# Shaping an antibody interface against a bacterial antitoxin

Target, an Xre/MbcA/ParS-like antitoxin protein with a toxin-binding domain, from Pseudomonadota: MTKKSELELRIDELQILAIETFGTKTMADAWLHKENFALGATPISMAESESSLEEVKKVLSAISYGGVV

Starting antibody Fv: VH: EVQLVQSGAEVKKPGESLKISCKGSGYISTATFIGWVRQMPGKGLEWMGIIAPNRGRTRYSPSFQGQVTISADKSITTAYLQWSSLKASDTAMYYCARFNEVQPSPDSGLWGQGTLVTVSS VL: DIVMTQTPLSSPVTLGQPASISCRSSQSLPKVFGKIYLSWLQQRPGQPPRLLIYEASNRASGVPDRFSGSGAGTDFTLKISRVEAEDVGVYYCMQDDQFPYTFGGGTKVEIK

Predicted complex (target, then binder):
Amino acid sequence: MTKKSELELRIDELQILAIETFGTKTMADAWLHKENFALGATPISMAESESSLEEVKKVLSAISYGGVV
Amino acid sequence: EVQLVQSGAEVKKPGESLKISCKGSGYISTATFIGWVRQMPGKGLEWMGIIAPNRGRTRYSPSFQGQVTISADKSITTAYLQWSSLKASDTAMYYCARFNEVQPSPDSGLWGQGTLVTVSS
Amino acid sequence: DIVMTQTPLSSPVTLGQPASISCRSSQSLPKVFGKIYLSWLQQRPGQPPRLLIYEASNRASGVPDRFSGSGAGTDFTLKISRVEAEDVGVYYCMQDDQFPYTFGGGTKVEIK
Repeated sequence: MTKKSELELRIDELQILAIETFGTKTMADAWLHKENFALGATPISMAESESSLEEVKKVLSAISYGGVV
Repeated sequence: EVQLVQSGAEVKKPGESLKISCKGSGYISTATFIGWVRQMPGKGLEWMGIIAPNRGRTRYSPSFQGQVTISADKSITTAYLQWSSLKASDTAMYYCARFNEVQPSPDSGLWGQGTLVTVSS
Repeated sequence: DIVMTQTPLSSPVTLGQPASISCRSSQSLPKVFGKIYLSWLQQRPGQPPRLLIYEASNRASGVPDRFSGSGAGTDFTLKISRVEAEDVGVYYCMQDDQFPYTFGGGTKVEIK
């Protein structure tokens, strides 16, 4: 049977977090695949490593808390 | 192989508490939403809510908000559905399923085998 | 909440003949990057549901090519090109884009 790679697991985690952040799969998908100037890449591409994934998670966290910071 | 395995059938009386489980096998259980679906006898499917097991965050259908609790084990292969006080109208089949795929995979749309809950005097 | 309405409620079909099931959503389902989060499920008698079609038109793993999905906006269709005995059961559409996720009422396919 097929076994998920580390990359696939990081992509799954990022997708879950984006859905939680934006409320719909379509908004999450749009955000994940659009070039993000703060990140310098598409958010989905940053699942490539644990360190770059953490940068995207920080951006998602900031969006979730809006002007609270 | 990835599977969702649910706890066995339950026969309960009104007023009793109950917690049923859904265990994901393999690595995927820590990275996916687990949702709960009710099917009352002879009826269709009703989405109850969802949890991200690795985060513990939940969302409920408005119809089920405050009626049940969805939870997960922190170490995390198992999601739970629980009632503090069962009613006869809670008699149904309960399924767990994956409801989170933005990028589909060969194991998308996985459903558990179901847990029959019977609540009668 | 997005209401999903299926027709017909029951579809008796002669073996080898086509079946067509309609699903209408109460509001347009968005299309983003070619994706529409509309799924079709099959529930055979006595079994849990299983995913047939995701993103309106993509067959899930192991689903025969006699099943096809189509549609956009508010109108979606599941077709079975040649019904086989194993296709007996209830078919549900589901929007899985926006919480709460919602199901259609189901369409029973049976052999006449």

The site is mostly helical. It includes basic Lys3, Lys4 and Lys25, acidic Asp12, Glu20 and Asp29, and hydrophobic Ile16, Leu17 and Ile19.

Antibody residues carry H: (heavy) or L: (light) and are numbered sequentially along each chain; target residues have no prefix. Each variant is built on the template, the best design so far. All structures and outcomes are computed predictions, not measurements.

## The hydrophobic patch and its polar neighbours

Is H:F33W + L:K31E predicted to bind more strongly? The starting antibody has no reliable placement, so the contacts of H:Phe33 and L:Lys31 are unknown.

Result: Yes, predicted binding is stronger, and this becomes the template. H:Trp33, in CDR-H1, rests against Ile16 and Ile19, while L:Glu31 finds no consistent partner. The larger ring may cover the patch better, though neither swap is tested alone.

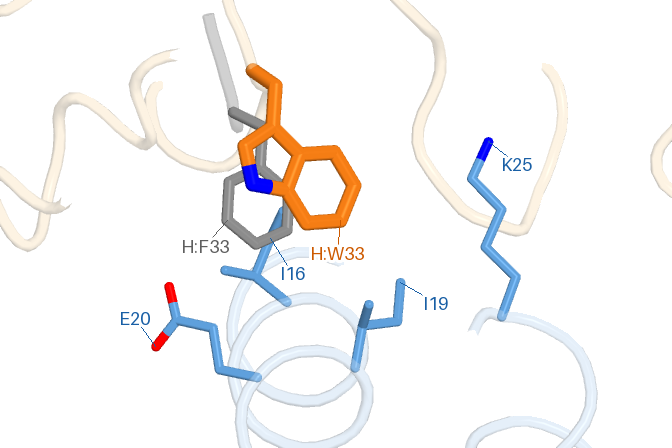
H:F33W near Ile16, Ile19, Glu20 and Lys25, with the old side chain gray, the new one orange and target residues blue. The close-ups each come from a single predicted structure, whose polar contacts are dashed; the description keeps to bonds found in a majority of the models.

What's the binding verdict on L:D96E + L:Q98T? In CDR-L3, L:Asp96 holds Lys25 through a salt bridge and a backbone hydrogen bond, and L:Gln98 touches Thr24.

Result: Unfavorable, with much weaker predicted binding. The antibody no longer docks convincingly. Glutamate keeps the charge but adds length, so exact reach may matter, as may the Thr24 contact.

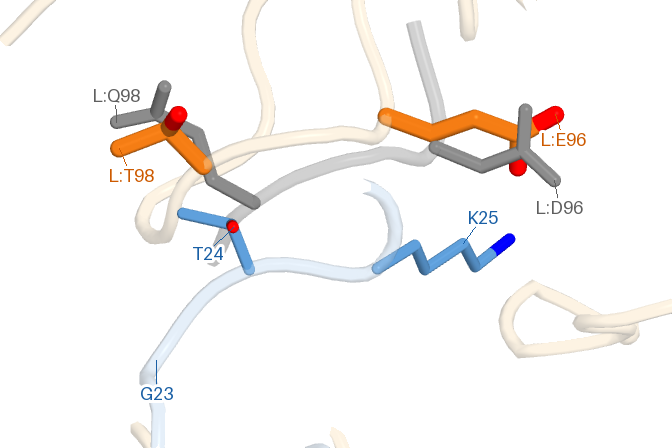
L:D96E + L:Q98T beside Gly23, Thr24 and Lys25.

How does H:R55K + L:P30N compare with the template? H:Arg55, in CDR-H2, lies against Leu17 and pairs with Glu20; L:Pro30, in CDR-L1, meets Thr26.

Result: It is predicted to underperform. Its placement is uncertain, leaving no contacts to explain why. Keeping the positive charge does not suffice in this pair.

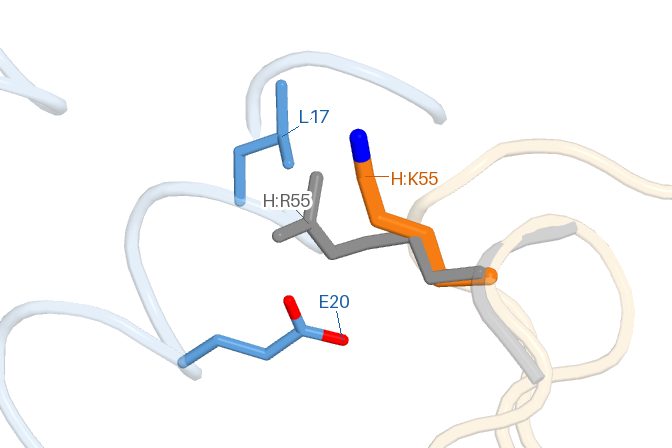
H:R55K near Leu17 and Glu20, with the variant overlaid on the template's pose.

Is H:W33F + H:E101G better, worse or equivalent? H:Trp33 covers Ile16 and Ile19. H:Glu101, in CDR-H3, forms a salt bridge with Lys4 but sits near similarly charged Asp12.

Result: Equivalent in the prediction, so the template stays. H:Phe33 reaches both isoleucines, while H:Gly101 only grazes the target. Its neighbours gain backbone hydrogen bonds to Lys25 and Gln15, which, with reduced repulsion, may offset the lost salt bridge.

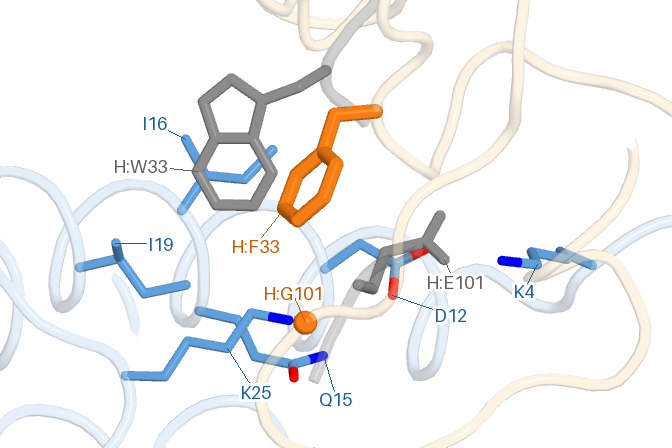
H:W33F + H:E101G among Lys4, Asp12, Gln15, Ile16, Ile19 and Lys25.

True or false: would H:R55F + H:R57K cost binding? H:Arg55 engages Leu17 and Glu20, whereas H:Arg57 only brushes Glu20.

Result: False; predicted binding is about level, and the template stays. H:Phe55 leans on Glu13 and Ile16, H:Lys57 meets Glu20 and H:Ala52 reaches Ile16, while H:Trp33 loses Ile19. New packing apparently compensates for the salt bridge.

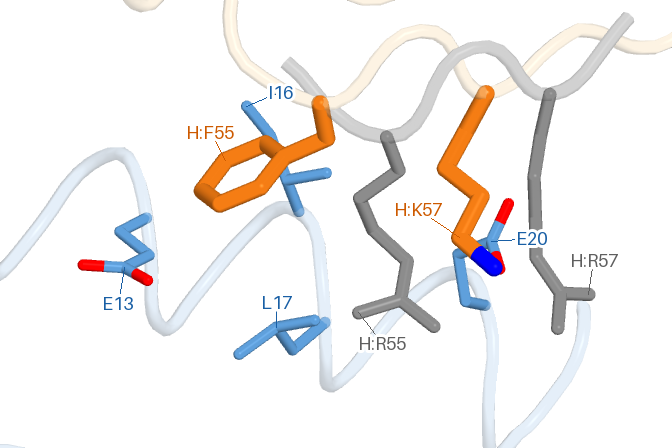
H:R55F + H:R57K beside Glu13, Ile16, Leu17 and Glu20.

## Around Lys25 and Asp29

Is H:N100P + H:V102L predicted to bind more strongly? In CDR-H3, H:Asn100 scarcely reaches Lys25, and H:Val102 touches Gln15.

Result: Yes, the predicted gain is large, and both swaps enter the template. H:Pro100 makes a backbone hydrogen bond to Lys25, and H:Leu102 spans Gln15, Ile19, Lys25 and Asp29. Elsewhere, H:Thr32 meets Asp12 and H:Asp107 pairs with Lys4, although positive H:Arg98 also approaches that lysine. Proline may stiffen the loop while leucine fills more space.

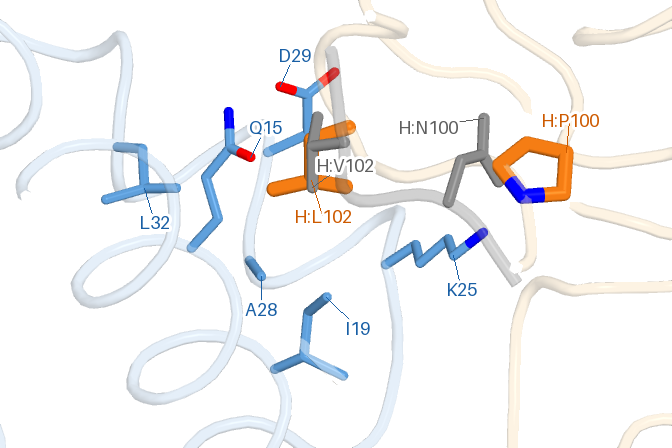
H:N100P + H:V102L among Gln15, Ile19, Lys25, Ala28, Asp29 and Leu32.

What's the verdict on H:W33L + L:F33H? H:Trp33 now contacts Ile16 and Glu20, while L:Phe33 lies across Asp29, Ala30 and His33.

Result: Unfavorable, with far weaker modelled binding. H:Leu33 keeps only Ile16. L:His33 loses Ala30 but hydrogen-bonds to Asp29, and H:Arg59 bonds to the Glu20 backbone. These polar gains seemingly cannot replace broad packing.

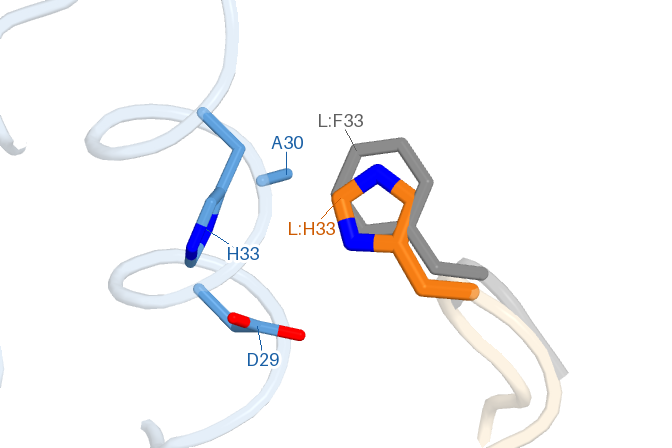
L:F33H beside Asp29, Ala30 and His33.

How does H:Y27Q + L:D97K compare with the template? H:Tyr27 rests on Lys3 and Lys4. L:Asp97 hydrogen-bonds to the backbones of Lys25 and Thr26 and to the Thr26 side chain.

Result: It is expected to fall far short. No dependable pose emerges. Lysine's side chain cannot accept hydrogen bonds as aspartate's does, a plausible cause alongside the missing tyrosine ring.

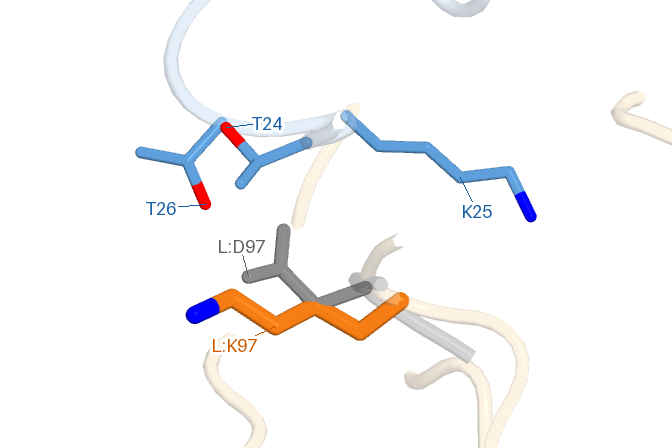
L:D97K beside Thr24, Lys25 and Thr26.

Is H:W33Y + L:Y37D better, worse or equivalent? H:Trp33 touches Ile16 and Glu20; L:Tyr37, in CDR-L1, lies against Lys25 and Thr26 and hydrogen-bonds to Asp29.

Result: A much worse binder, by prediction. Its position on the target is unresolved. L:Asp37 would remove a ring and bring negative charge near Asp29, though the heavy-chain swap may also contribute.

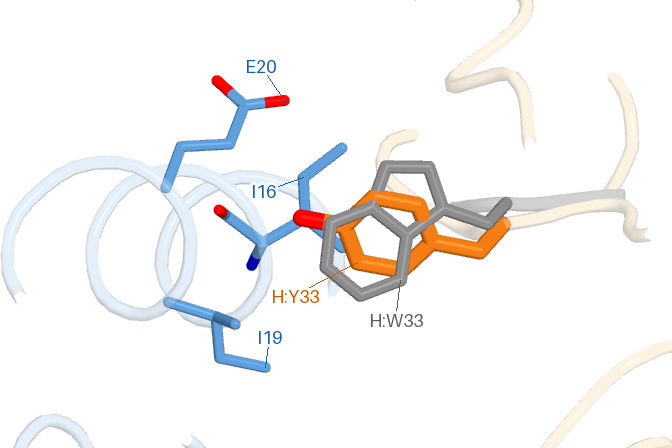
H:W33Y near Ile16, Ile19 and Glu20, with the variant overlaid on the template's pose.

## CDR-H1 from Lys3 to Glu20

True or false: would H:S29K + H:W33D cost binding? H:Ser29 touches Lys4 and hydrogen-bonds to Asp12, while H:Trp33 covers Ile16 and Glu20.

Result: True, and the predicted loss is large. H:Lys29 has no stable contact, H:Asp33 retains only Ile16, and the H:Asp107 salt bridge to Lys4 disappears. Lysine near Lys4 and an acid against a hydrophobic patch both look poorly matched.

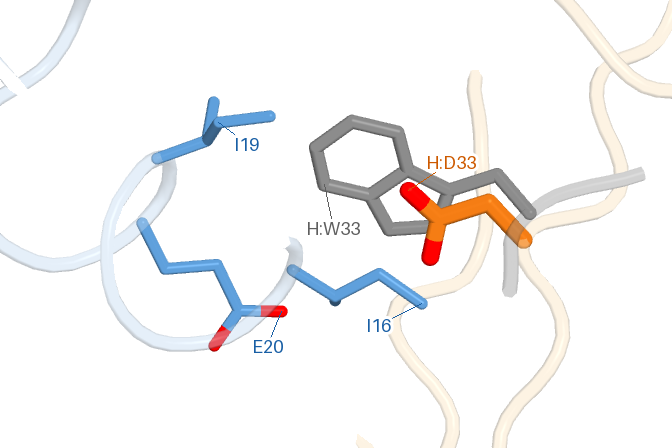
H:W33D beside Ile16, Ile19 and Glu20.

Is H:Y27M + H:W33M predicted to bind more strongly? H:Tyr27 contacts Lys3 and Lys4; H:Trp33 contacts Ile16 and Glu20.

Result: No, predicted binding is far weaker. H:Met27 disengages, H:Met33 holds only Ile16, and H:Ser29 and H:Thr32 lose contacts with Asp12. Flexible methionines probably support this loop less well than flat rings.

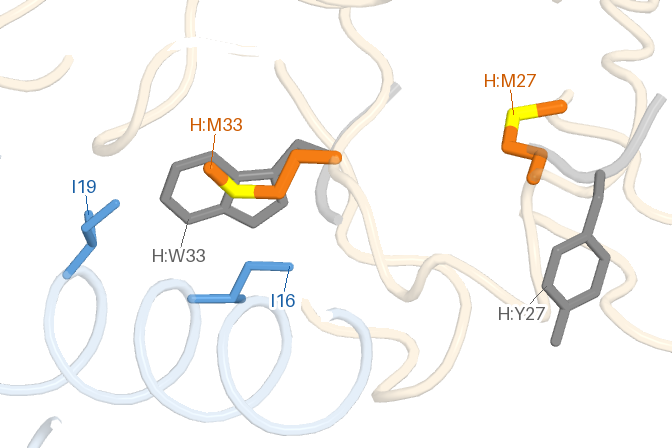
H:Y27M + H:W33M with Ile16 and Ile19, the template overlaid on the variant's pose.

## The centre and rim of the site

What's the verdict on H:R55S + L:D97R? H:Arg55 engages Leu17 and Glu20, and L:Asp97 hydrogen-bonds to Lys25 and Thr26.

Result: Unfavorable, with a steep drop in computed binding. The antibody cannot be placed reliably. Because H:Arg55 has been replaced once without net cost, suspicion falls more on L:Arg97, although serine also offers little packing.

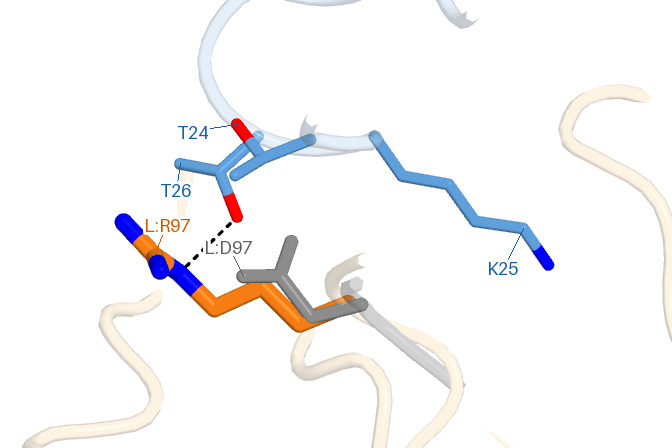
L:D97R beside Thr24, Lys25 and Thr26.

How does H:L102I + L:F33N compare with the template? H:Leu102 touches Gln15, Ile19, Lys25 and Asp29; L:Phe33 covers Asp29, Ala30 and His33.

Result: It is predicted to outperform the template and replaces it. H:Ile102 keeps leucine's partners and adds Ala28, and both it and H:Gln103 gain backbone hydrogen bonds to Gln15. L:Asn33 merely skims Asp29 and His33. Isoleucine's branching may seat CDR-H3 better, and the light-chain ring seems dispensable here.

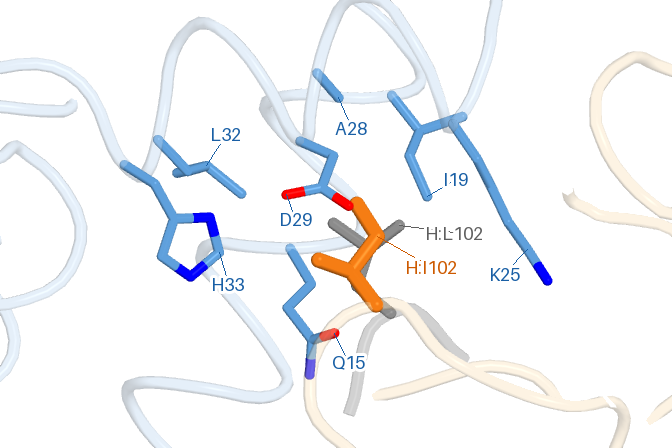
H:L102I among Gln15, Ile19, Lys25, Ala28 and Asp29.

Is H:Y27E + H:R55H better, worse or equivalent? H:Tyr27 lies against Lys3, Lys4 and Glu8, hydrogen-bonding to the last; H:Arg55 still meets Leu17 and Glu20.

Result: A worse binder, as modelled. H:Glu27 keeps only Lys3, and H:His55 just brushes Glu13. A charge complementary to the lysines apparently cannot repay the contacts lost at both positions.

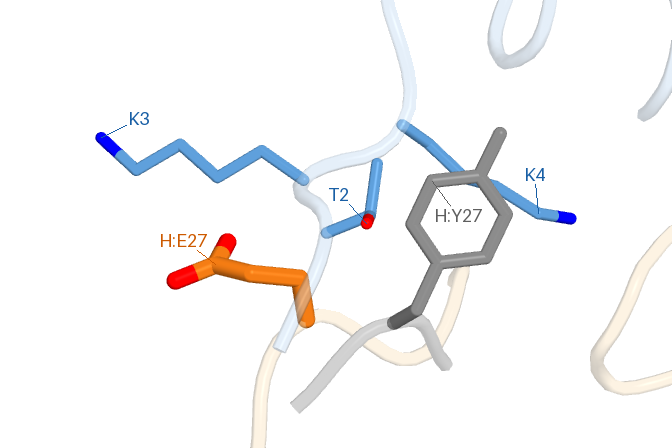
H:Y27E near Thr2, Lys3 and Lys4, with the template overlaid on the variant's pose.

True or false: would H:R55N + L:D97S cost binding? H:Arg55 contacts Leu17 and Glu20, while L:Asp97 touches Thr24 and bonds to Lys25 and Thr26.

Result: True; predicted binding falls sharply. No trustworthy arrangement remains. Serine adds neither bulk nor positive charge, which suggests that the aspartate itself matters, though losing H:Arg55 may share the blame.

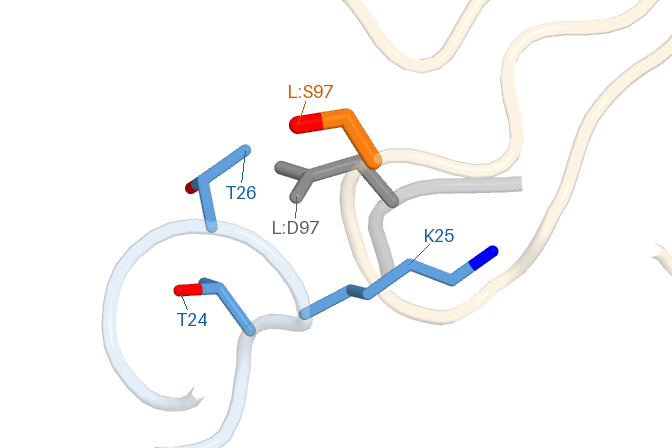
L:D97S beside Thr24, Lys25 and Thr26.

Is H:S105G + L:P30L predicted to bind more strongly? H:Ser105, in CDR-H3, hydrogen-bonds to Lys4, and L:Pro30 sits against Thr26.

Result: No, it is predicted to bind more weakly. L:Leu30 still reaches Thr26, but H:Gly105 makes no lasting contact. H:Tyr27 loses its bond to Glu8, and H:Asp107 approaches negative Asp12. Lost hydrogen bonds and looser loops are plausible causes.

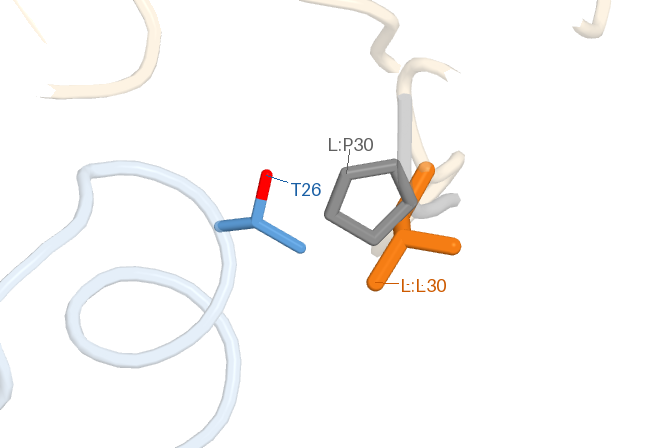
L:P30L beside Thr26.

## What the target wants

The best design overall carries H:F33W + H:N100P + H:V102I + L:K31E + L:F33N. It has a confidently modelled interface and far stronger predicted binding than the start.

Its sequence: VH: EVQLVQSGAEVKKPGESLKISCKGSGYISTATWIGWVRQMPGKGLEWMGIIAPNRGRTRYSPSFQGQVTISADKSITTAYLQWSSLKASDTAMYYCARFPEIQPSPDSGLWGQGTLVTVSS VL: DIVMTQTPLSSPVTLGQPASISCRSSQSLPEVNGKIYLSWLQQRPGQPPRLLIYEASNRASGVPDRFSGSGAGTDFTLKISRVEAEDVGVYYCMQDDQFPYTFGGGTKVEIK

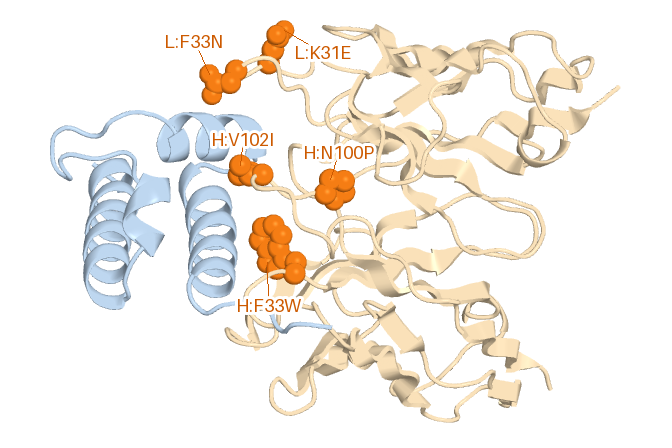
The final complex, with the target pale blue, the antibody pale orange and side chains that differ from the start as orange spheres.

Because every variant pairs two swaps, preferences at single positions are inferences. At the centre, the predictions favor a large hydrophobic ring, H:Trp33, over Ile16 and Ile19; phenylalanine is comparable in one pairing. They also favor branched, hydrophobic H:Ile102 between Gln15 and Asp29, accompanied by rigid H:Pro100.

Around Thr24 to Asp29, they favor the short acids L:Asp96 and L:Asp97, the ring and hydroxyl of L:Tyr37, and compact L:Pro30. Near Lys3 to Asp12, they favor aromatic H:Tyr27 and the small hydrogen-bonding residues H:Ser29 and H:Ser105. H:Arg55 suits Leu17 and Glu20, although phenylalanine alongside H:Lys57 does about as well.

The predictions argue against trading the rings of H:Tyr27, H:Trp33 or L:Tyr37 for nonaromatic side chains, replacing L:Asp97, or placing like charges beside Lys4 or Asp29. Even conservative swaps deserve care, since shape and reach appear to count as well as charge.